Researcher: The target is an Abi-like protein from Arcobacteraceae.

Target sequence: MKDEIKSRFISNIRLESYKDFVEYKQNIKHSEEYYILLSIFEISLRNSINHYFQKKISKDWFESNILHTDTQQRINESKNKIKQRKEEITHDKLIAELPFGFWTSLFRKSYSNLFRIKDIKYIFPNMPNKDEKLITRQILDKELNKIRKFRNRIFHYEKIINKKEYKNIKEEIELLLLYFDEEIYLFSKELID

Starting minibinder: SPARLLLKIAKAGGNWAIRQFRFVVRVNPIEFTPKEEKELRKSLKRLAKKDPEFAEVAKEIFG

Computed backbone of the complex, before any changes:
Amino acid sequence: MKDEIKSRFISNIRLESYKDFVEYKQNIKHSEEYYILLSIFEISLRNSINHYFQKKISKDWFESNILHTDTQQRINESKNKIKQRKEEITHDKLIAELPFGFWTSLFRKSYSNLFRIKDIKYIFPNMPNKDEKLITRQILDKELNKIRKFRNRIFHYEKIINKKEYKNIKEEIELLLLYFDEEIYLFSKELID
Amino acid sequence: SPARLLLKIAKAGGNWAIRQFRFVVRVNPIEFTPKEEKELRKSLKRLAKKDPEFAEVAKEIFG
């Protein structure tokens, strides 16, 4: 590709993050590979949390006063987007409309009373028992925020390859898929391979 | 890589780790770098001191 075309249609500032144009192309191809893995993870996480909240709180938990004001505001924003599309506001449409960051933010310290070890085991039914490995809300909050930041880099078309903080990110996501169920992990392998 | 996933599973130990280890090995074609093999053998040897079944797991993976 001519340097004139790289400058005009890609930008020199964006290319400065990369060793060379080969690394730029590799980053785009590598980012593509995460679409399947992240899609399976996001859908599994939101549906597992929804199932937990429907059992623990109520079938209509989006309307519950247990949720903090900022969480209620994010739900209302999603309701307004559904209204603007002239669609009926349903529970299933709200689940689909809420962004990944909504679901990961539920693991923050202010919700610790909803995310005890037994509650986390309900969300991740195949995770190790606490006597085999202790997996707390705080541990998952840290890990989910790392995955959220990684996903955001992909959506902003930023560099993800050759970064130390993301060295094992694939295996970190795959481990959480195993924590849901072996069949969810196997499904991801089937679609990627 | 599947080798890196196995190293993360090995951090748990116990029956969960044995079950997940065998599952991941069965469903993945696994090739190890020499460094990955060395790390995994070391981890399995350490786990085998508490649970001898990890020695069988190591034999299943490496022969």
């Amino acid at each position: 590709m001519k340097d004139e075309i790289k400058s005009r249609f890609i930008s020199n500032i964006r290319l400065e993050s990369y060793k060379d144009f080969v690394e730029y192309k590799q980053n785009i191809k590598h980012s593509e590979e995460y679409y399947i893995l992240l899609s399976i993870f996001e859908i599994s996480l939101r549906n597992s949390i929804n199932h937990y909240f429907q059992k623990k709180i109520s079938k209509d938990w989006f309307e519950s006063n247990i949720l903090h004001t900022d969480t209620q505001q994010r739900i209302n924003e999603s309701k307004n987007k559904i209204k603007q599309r002239k669609e009926e506001i349903t529970h299933d449409k709200l689940i689909a409309e809420l962004p990944f960051g909504f679901w990961t933010s539920l693991f923050r310290k202010s919700y610790s009373n909803l995310f005890r070890i037994k509650d986390i085991k309900y969300i991740f039914p195949n995770m190790p028992n606490k006597d085999e490995k202790l997996i707390t809300r705080q541990i998952l909050d840290k890990e989910l925020n790392k995955i959220r930041k990684f996903r955001n880099r992909i959506f902003h078309y930023e560099k993800i390859i050759n970064k130390k903080e993301y060295k094992n990110i694939k295996e970190e996501i795959e481990l959480l898929l195993l924590y849901f169920d072996e069949e969810i992990y196997l499904f991801s392998k089937e679609l990627i391979d | 890589s599947p080798a890196r996933l196995l190293l993360k599973i090995a951090k748990a130990g116990g029956n969960w780790a044995i079950r997940q280890f065998r599952f991941v090995v069965r469903v993945n074609p696994i090739e190890f770098t020499p460094k990955e093999e060395k790390e995994l053998r070391k981890s399995l040897k350490r786990l085998a001191k508490k649970d001898p079944e990890f020695a069988e797991v190591a034999k299943e993976i490496f022969g």

Modeller: All the structures and binding effects discussed here are computed predictions, not measurements.

Researcher: The first round makes the replacement Q20F in the binder. What happens?

Modeller: Predicted affinity is far lower. Q20, on helix 2, hydrogen-bonds to target E182. Phenylalanine cannot make that bond, and the variant has no reliably modelled binding position. The acidic target residue probably needs a polar partner. The starting design remains the running best.

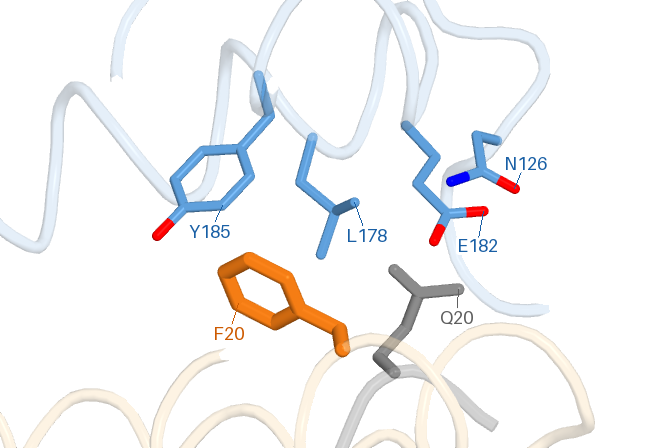
Q20F, with the old side chain in gray, the new one in orange, and target N126, L178, E182 and Y185 in blue. In every panel, a dashed line is a polar contact in that particular model; the discussion ignores those that don't recur across predictions.

Researcher: What about W16F, on the same helix?

Modeller: It is computed to be strongly unfavorable. W16 rests against target M127, P128 and Y179, hydrogen-bonds to the backbone of N126, and bonds to E132 through its own backbone. With phenylalanine, the binder's placement becomes uncertain, suggesting that tryptophan's larger ring, its NH donor or both matter.

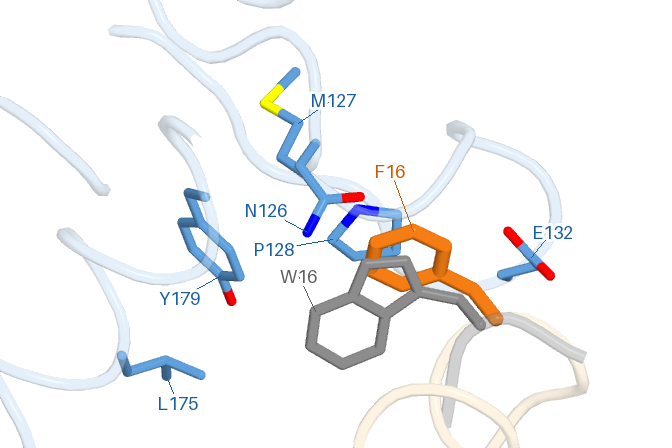
W16F overlaid on the earlier pose, with target N126, M127, P128, E132, L175 and Y179.

Researcher: How does N28E fare?

Modeller: It scores far below the running best. This loop asparagine hydrogen-bonds to target Y185 and K189. Glutamate might seem a natural partner for lysine, but no dependable complex emerges. The site may prefer a shorter, neutral amide that can both donate and accept hydrogen bonds.

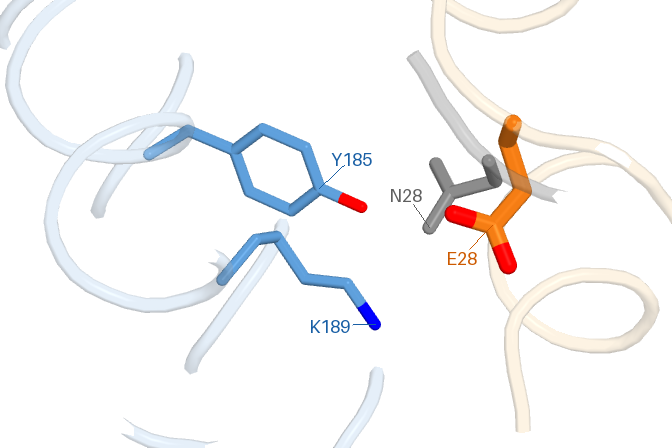
N28E overlaid on the earlier pose, with target Y185 and K189.

Researcher: And I9F, on helix 1?

Modeller: Predicted affinity decreases. I9 only grazes target L175 and L178. A larger hydrophobic group could in principle reach further, but the variant's docking is uncertain, perhaps because a rigid ring fits poorly there.

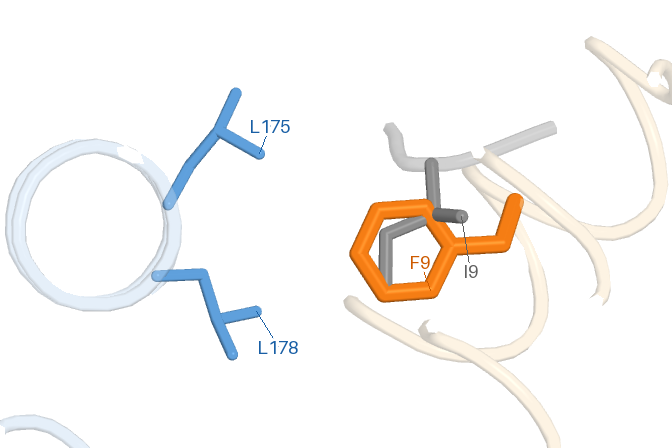
I9F beside target L175 and L178.

Researcher: What does F23D do?

Modeller: It is predicted to impair binding severely. F23, on helix 2, lies against target L178, E182 and Y185, while the aspartate variant finds no convincing position. Losing the ring and bringing a negative charge near E182 probably both hurt.

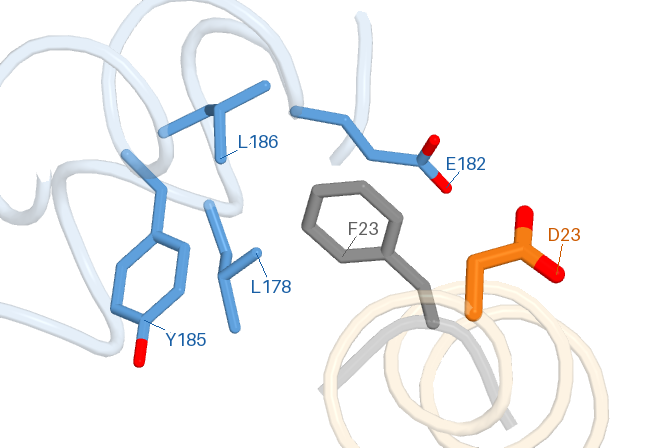
F23D overlaid on the earlier pose, with target L178, E182, Y185 and L186.

Researcher: And next door, V24L?

Modeller: Predicted affinity is about the same. Valine brushes target L178 and Y185. Leucine sits more fully against Y185, and binder F23 gains contact with target L186, but the extra packing brings no clear benefit. Valine stays.

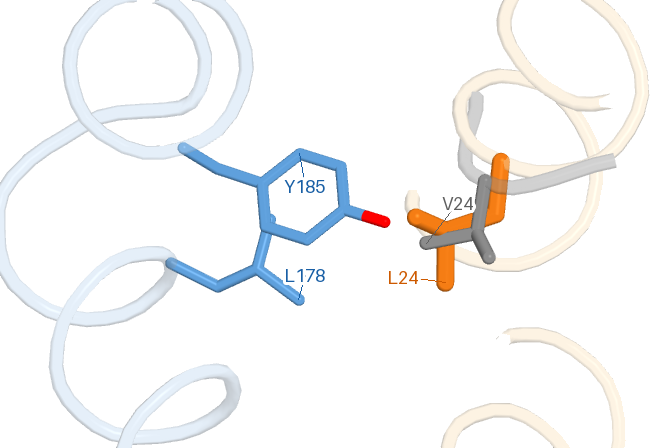
V24L beside target L178 and Y185.

Researcher: What comes of R19S, also on helix 2?

Modeller: Predicted affinity decreases sharply. R19 makes only glancing contact with target N126 and E182, yet the serine variant cannot be placed reliably. Those contacts do not explain so large a loss, though longer-range attraction to E182 might contribute.

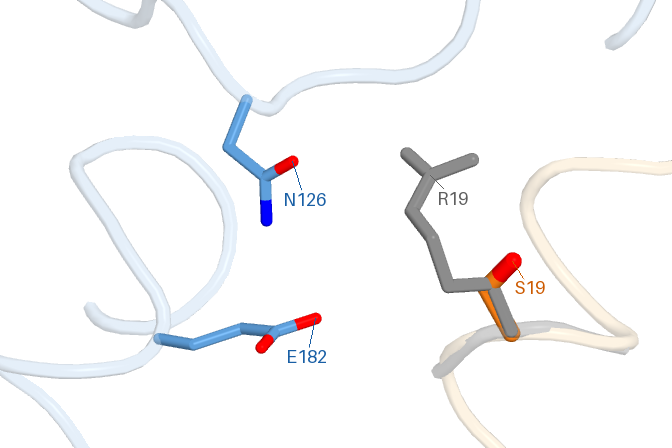
R19S overlaid on the earlier pose, with target N126 and E182.

Researcher: How about A12H, on helix 1?

Modeller: It is predicted to improve binding and becomes the running best. Alanine contacts only target K133. Histidine keeps that contact, reaches P128 and L175, and hydrogen-bonds to Y179, so its polar ring appears to fill space that alanine leaves empty. Elsewhere, binder I9 settles against target L178 and binder Q20 bonds to target N126, while binder N15 loses its backbone bond to target E132.

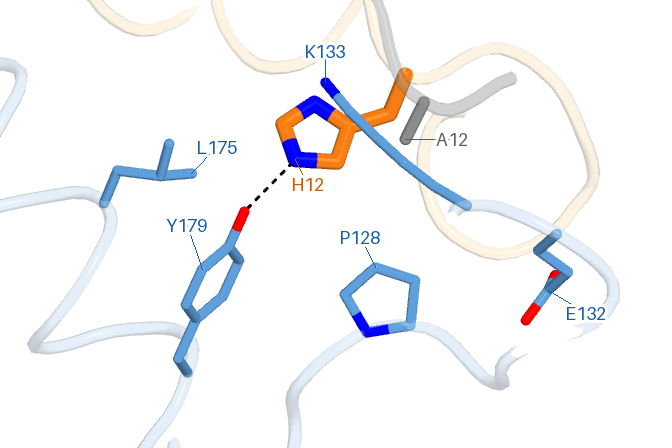
A12H among target P128, E132, K133, L175 and Y179.

Researcher: This round combines R26K and G63S. What is the result?

Modeller: The pair scores about level with the running best and is not kept. Neither position 26 on helix 2 nor position 63 at the binder's tail holds a steady target contact, before or after.

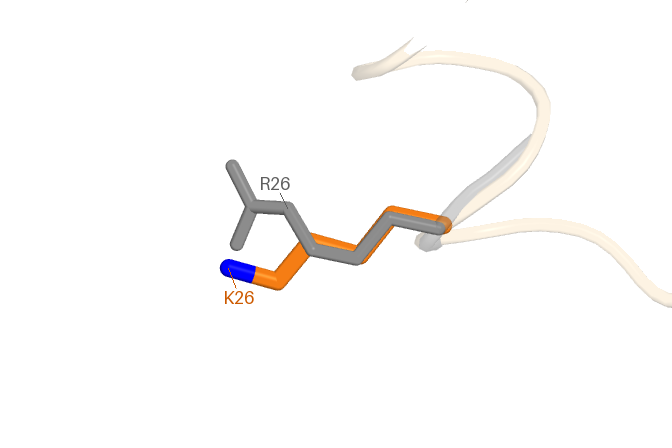
R26K, with no target residue near enough to draw.

Researcher: What about F21L, on helix 2?

Modeller: Predicted affinity increases, and F21L joins A12H in the running best. Neither side chain consistently touches the target. Binder N15 regains its backbone bond to target E132, while binder Q20 loses its bond to target N126. The helix may sit a little differently, but the contacts leave the cause open.

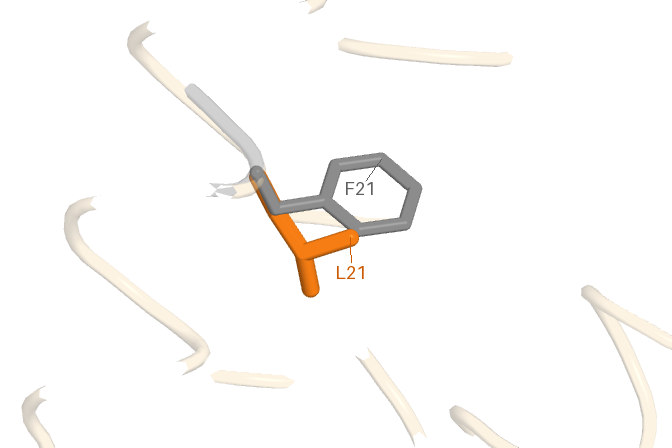
F21L, with no target residue close enough to show.

Researcher: And N15Y?

Modeller: It is computed to be unfavorable. N15, on helix 2, has that backbone bond to target E132, whereas tyrosine keeps no lasting contact. Since the bond comes from the backbone, the bulky ring presumably disrupts it indirectly.

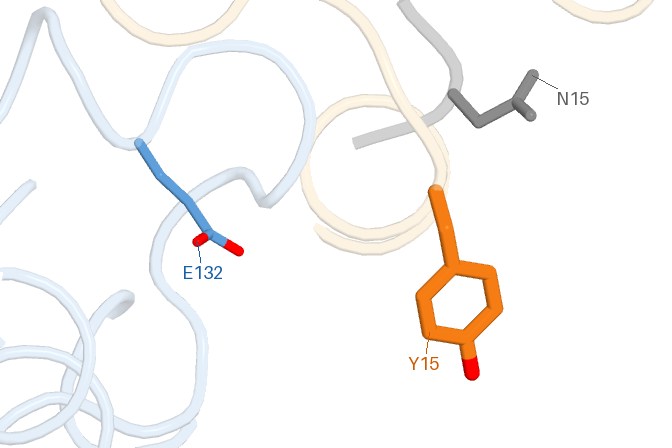
N15Y beside target E132.

Researcher: What does R26K do alone?

Modeller: Predicted affinity is essentially unchanged. Both residues are positively charged, and neither engages the target steadily. Arginine stays.

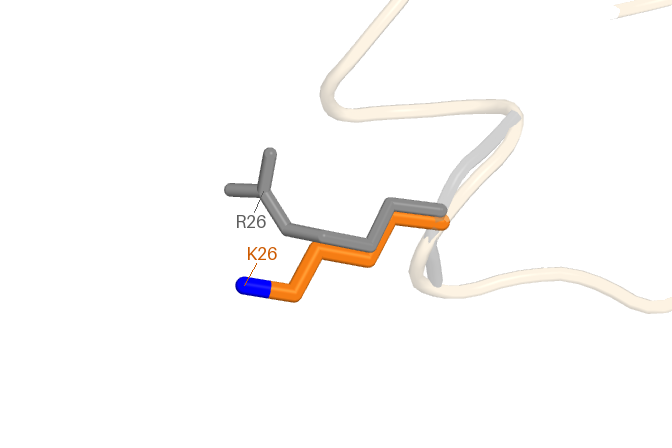
R26K, with no target residue within drawing range.

Researcher: How does L5P fare?

Modeller: It scores far below the running best. L5, on helix 1, nestles against target E174, L175, L178 and Y185, and the proline variant has no trustworthy pose. Proline lacks both leucine's reach and a backbone NH, so it probably costs hydrophobic packing and may distort the helix.

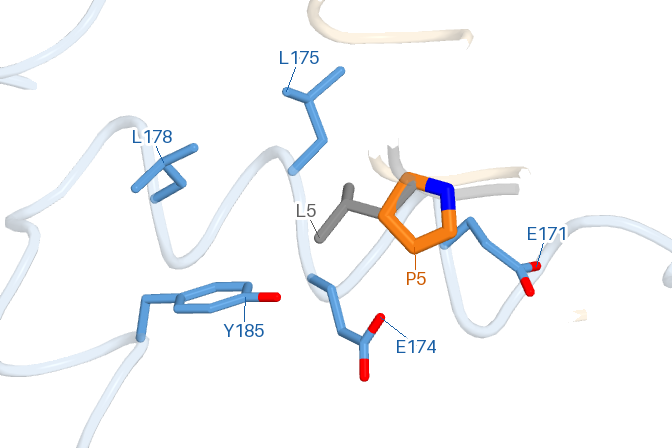
L5P with target E171, E174, L175, L178 and Y185.

Researcher: What about S1Y together with V24F?

Modeller: Predicted affinity is much lower. S1, at the binder's tip, makes a backbone hydrogen bond to target E171, while tyrosine has no steady contact. F24 leans on target Y185, which valine only brushes.

Other binder residues shift too. L5 loses target L178, N15 its bond to target E132, and Q20 its packing against target E182. Meanwhile W16 reaches target L178, R19 forms a salt bridge with target E132, and Q20 bonds to target N126. The gains apparently do not cover the losses, and neither replacement can be blamed alone.

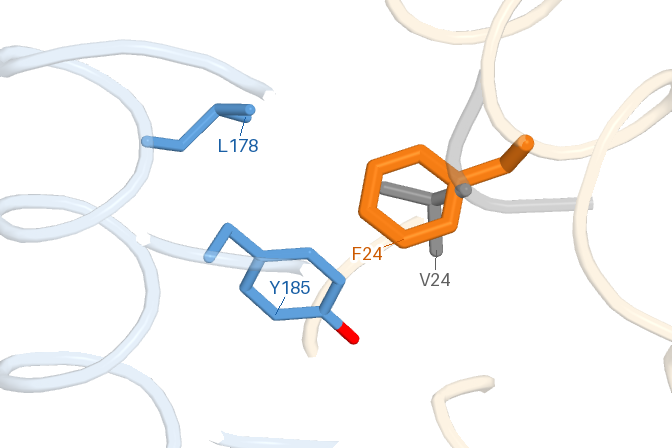
V24F beside target L178 and Y185.

Researcher: And K11A, on helix 1?

Modeller: It is computed to be roughly neutral and is not kept. Lysine and alanine both merely skim target K133, so the long side chain seems to add little.

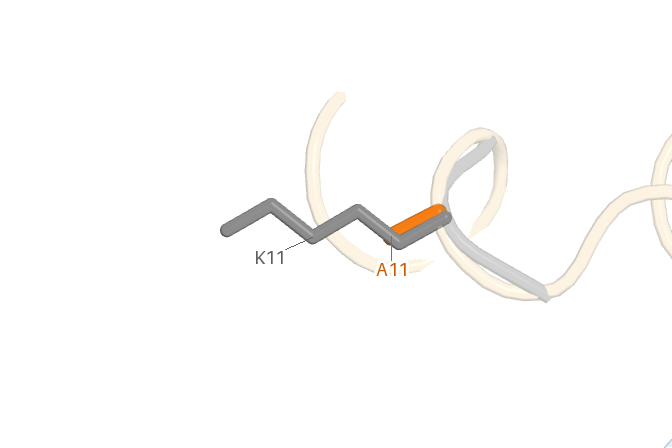
K11A, with no target residue near enough to draw.

Researcher: What happens with K8L and E53K together?

Modeller: Predicted affinity is higher, and both enter the running best. Going into this round, K8 on helix 1 lies against target E171. Leucine contacts both E171 and E172, plausibly along their nonpolar stems. Position 53, on helix 4, has no steady target contact either way, though its charge reversal might suit this acidic surface from a distance. Binder K35 also comes near target K167, a potentially repulsive pairing. Neither replacement can take the credit alone.

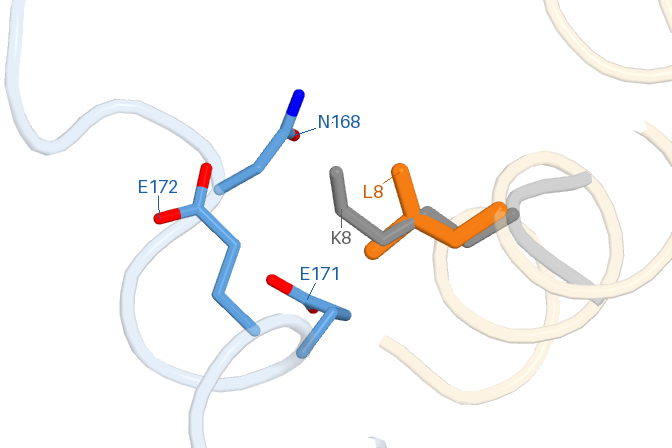
K8L with target N168, E171 and E172.

Researcher: And N15K with Q20N?

Modeller: The pair is predicted to impair binding and is dropped. K15 keeps the backbone bond to target E132. N20 loses glutamine's bond to target E182 and only grazes N126 and L178, while binder W16 gains contact with target L175. Asparagine may be too short to reach E182, although a cost from N15K cannot be excluded.

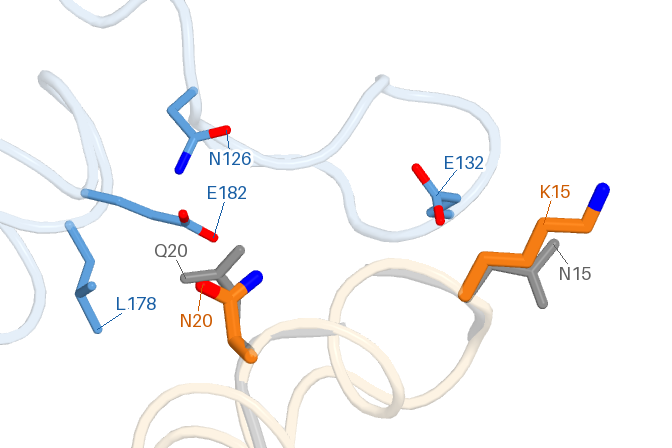
Q20N and N15K with target N126, E132, L178 and E182.

Researcher: Which design is best overall?

Modeller: The one carrying K8L, A12H, F21L and E53K. Its predicted affinity is far higher than the starting design's, and its interface is modelled with confidence.

Final sequence: SPARLLLLIAKHGGNWAIRQLRFVVRVNPIEFTPKEEKELRKSLKRLAKKDPKFAEVAKEIFG

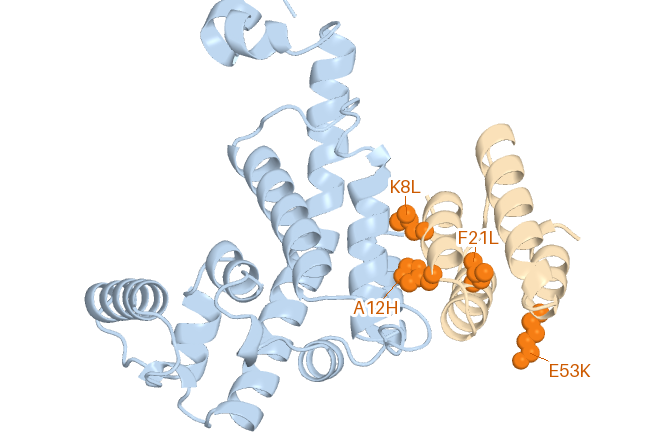
The final complex, with the target in pale blue, the binder in pale orange and the side chains that differ from the start as orange spheres.

Researcher: So what does this target want from a binder?

Modeller: The predictions favor two helices that combine hydrophobic packing with well-placed hydrogen bonds. On helix 1, that means leucine at 5 against target L175, L178 and Y185, and histidine at 12 reaching target Y179. On helix 2, it means tryptophan at 16 against the target's N126 to P128 loop, glutamine at 20 for target E182, and phenylalanine at 23 against target L178 and Y185. Just beyond, asparagine at 28 bonds to target Y185 and K189.

They also favor keeping binder R19 and placing leucine at 21, despite little or no direct contact, while K8L and E53K are supported only as a pair. They argue against proline at 5, a smaller ring at 16, acidic residues at 23 or 28, bulky aromatics at 9, 15 or 20, and aromatics at 1 and 24 together.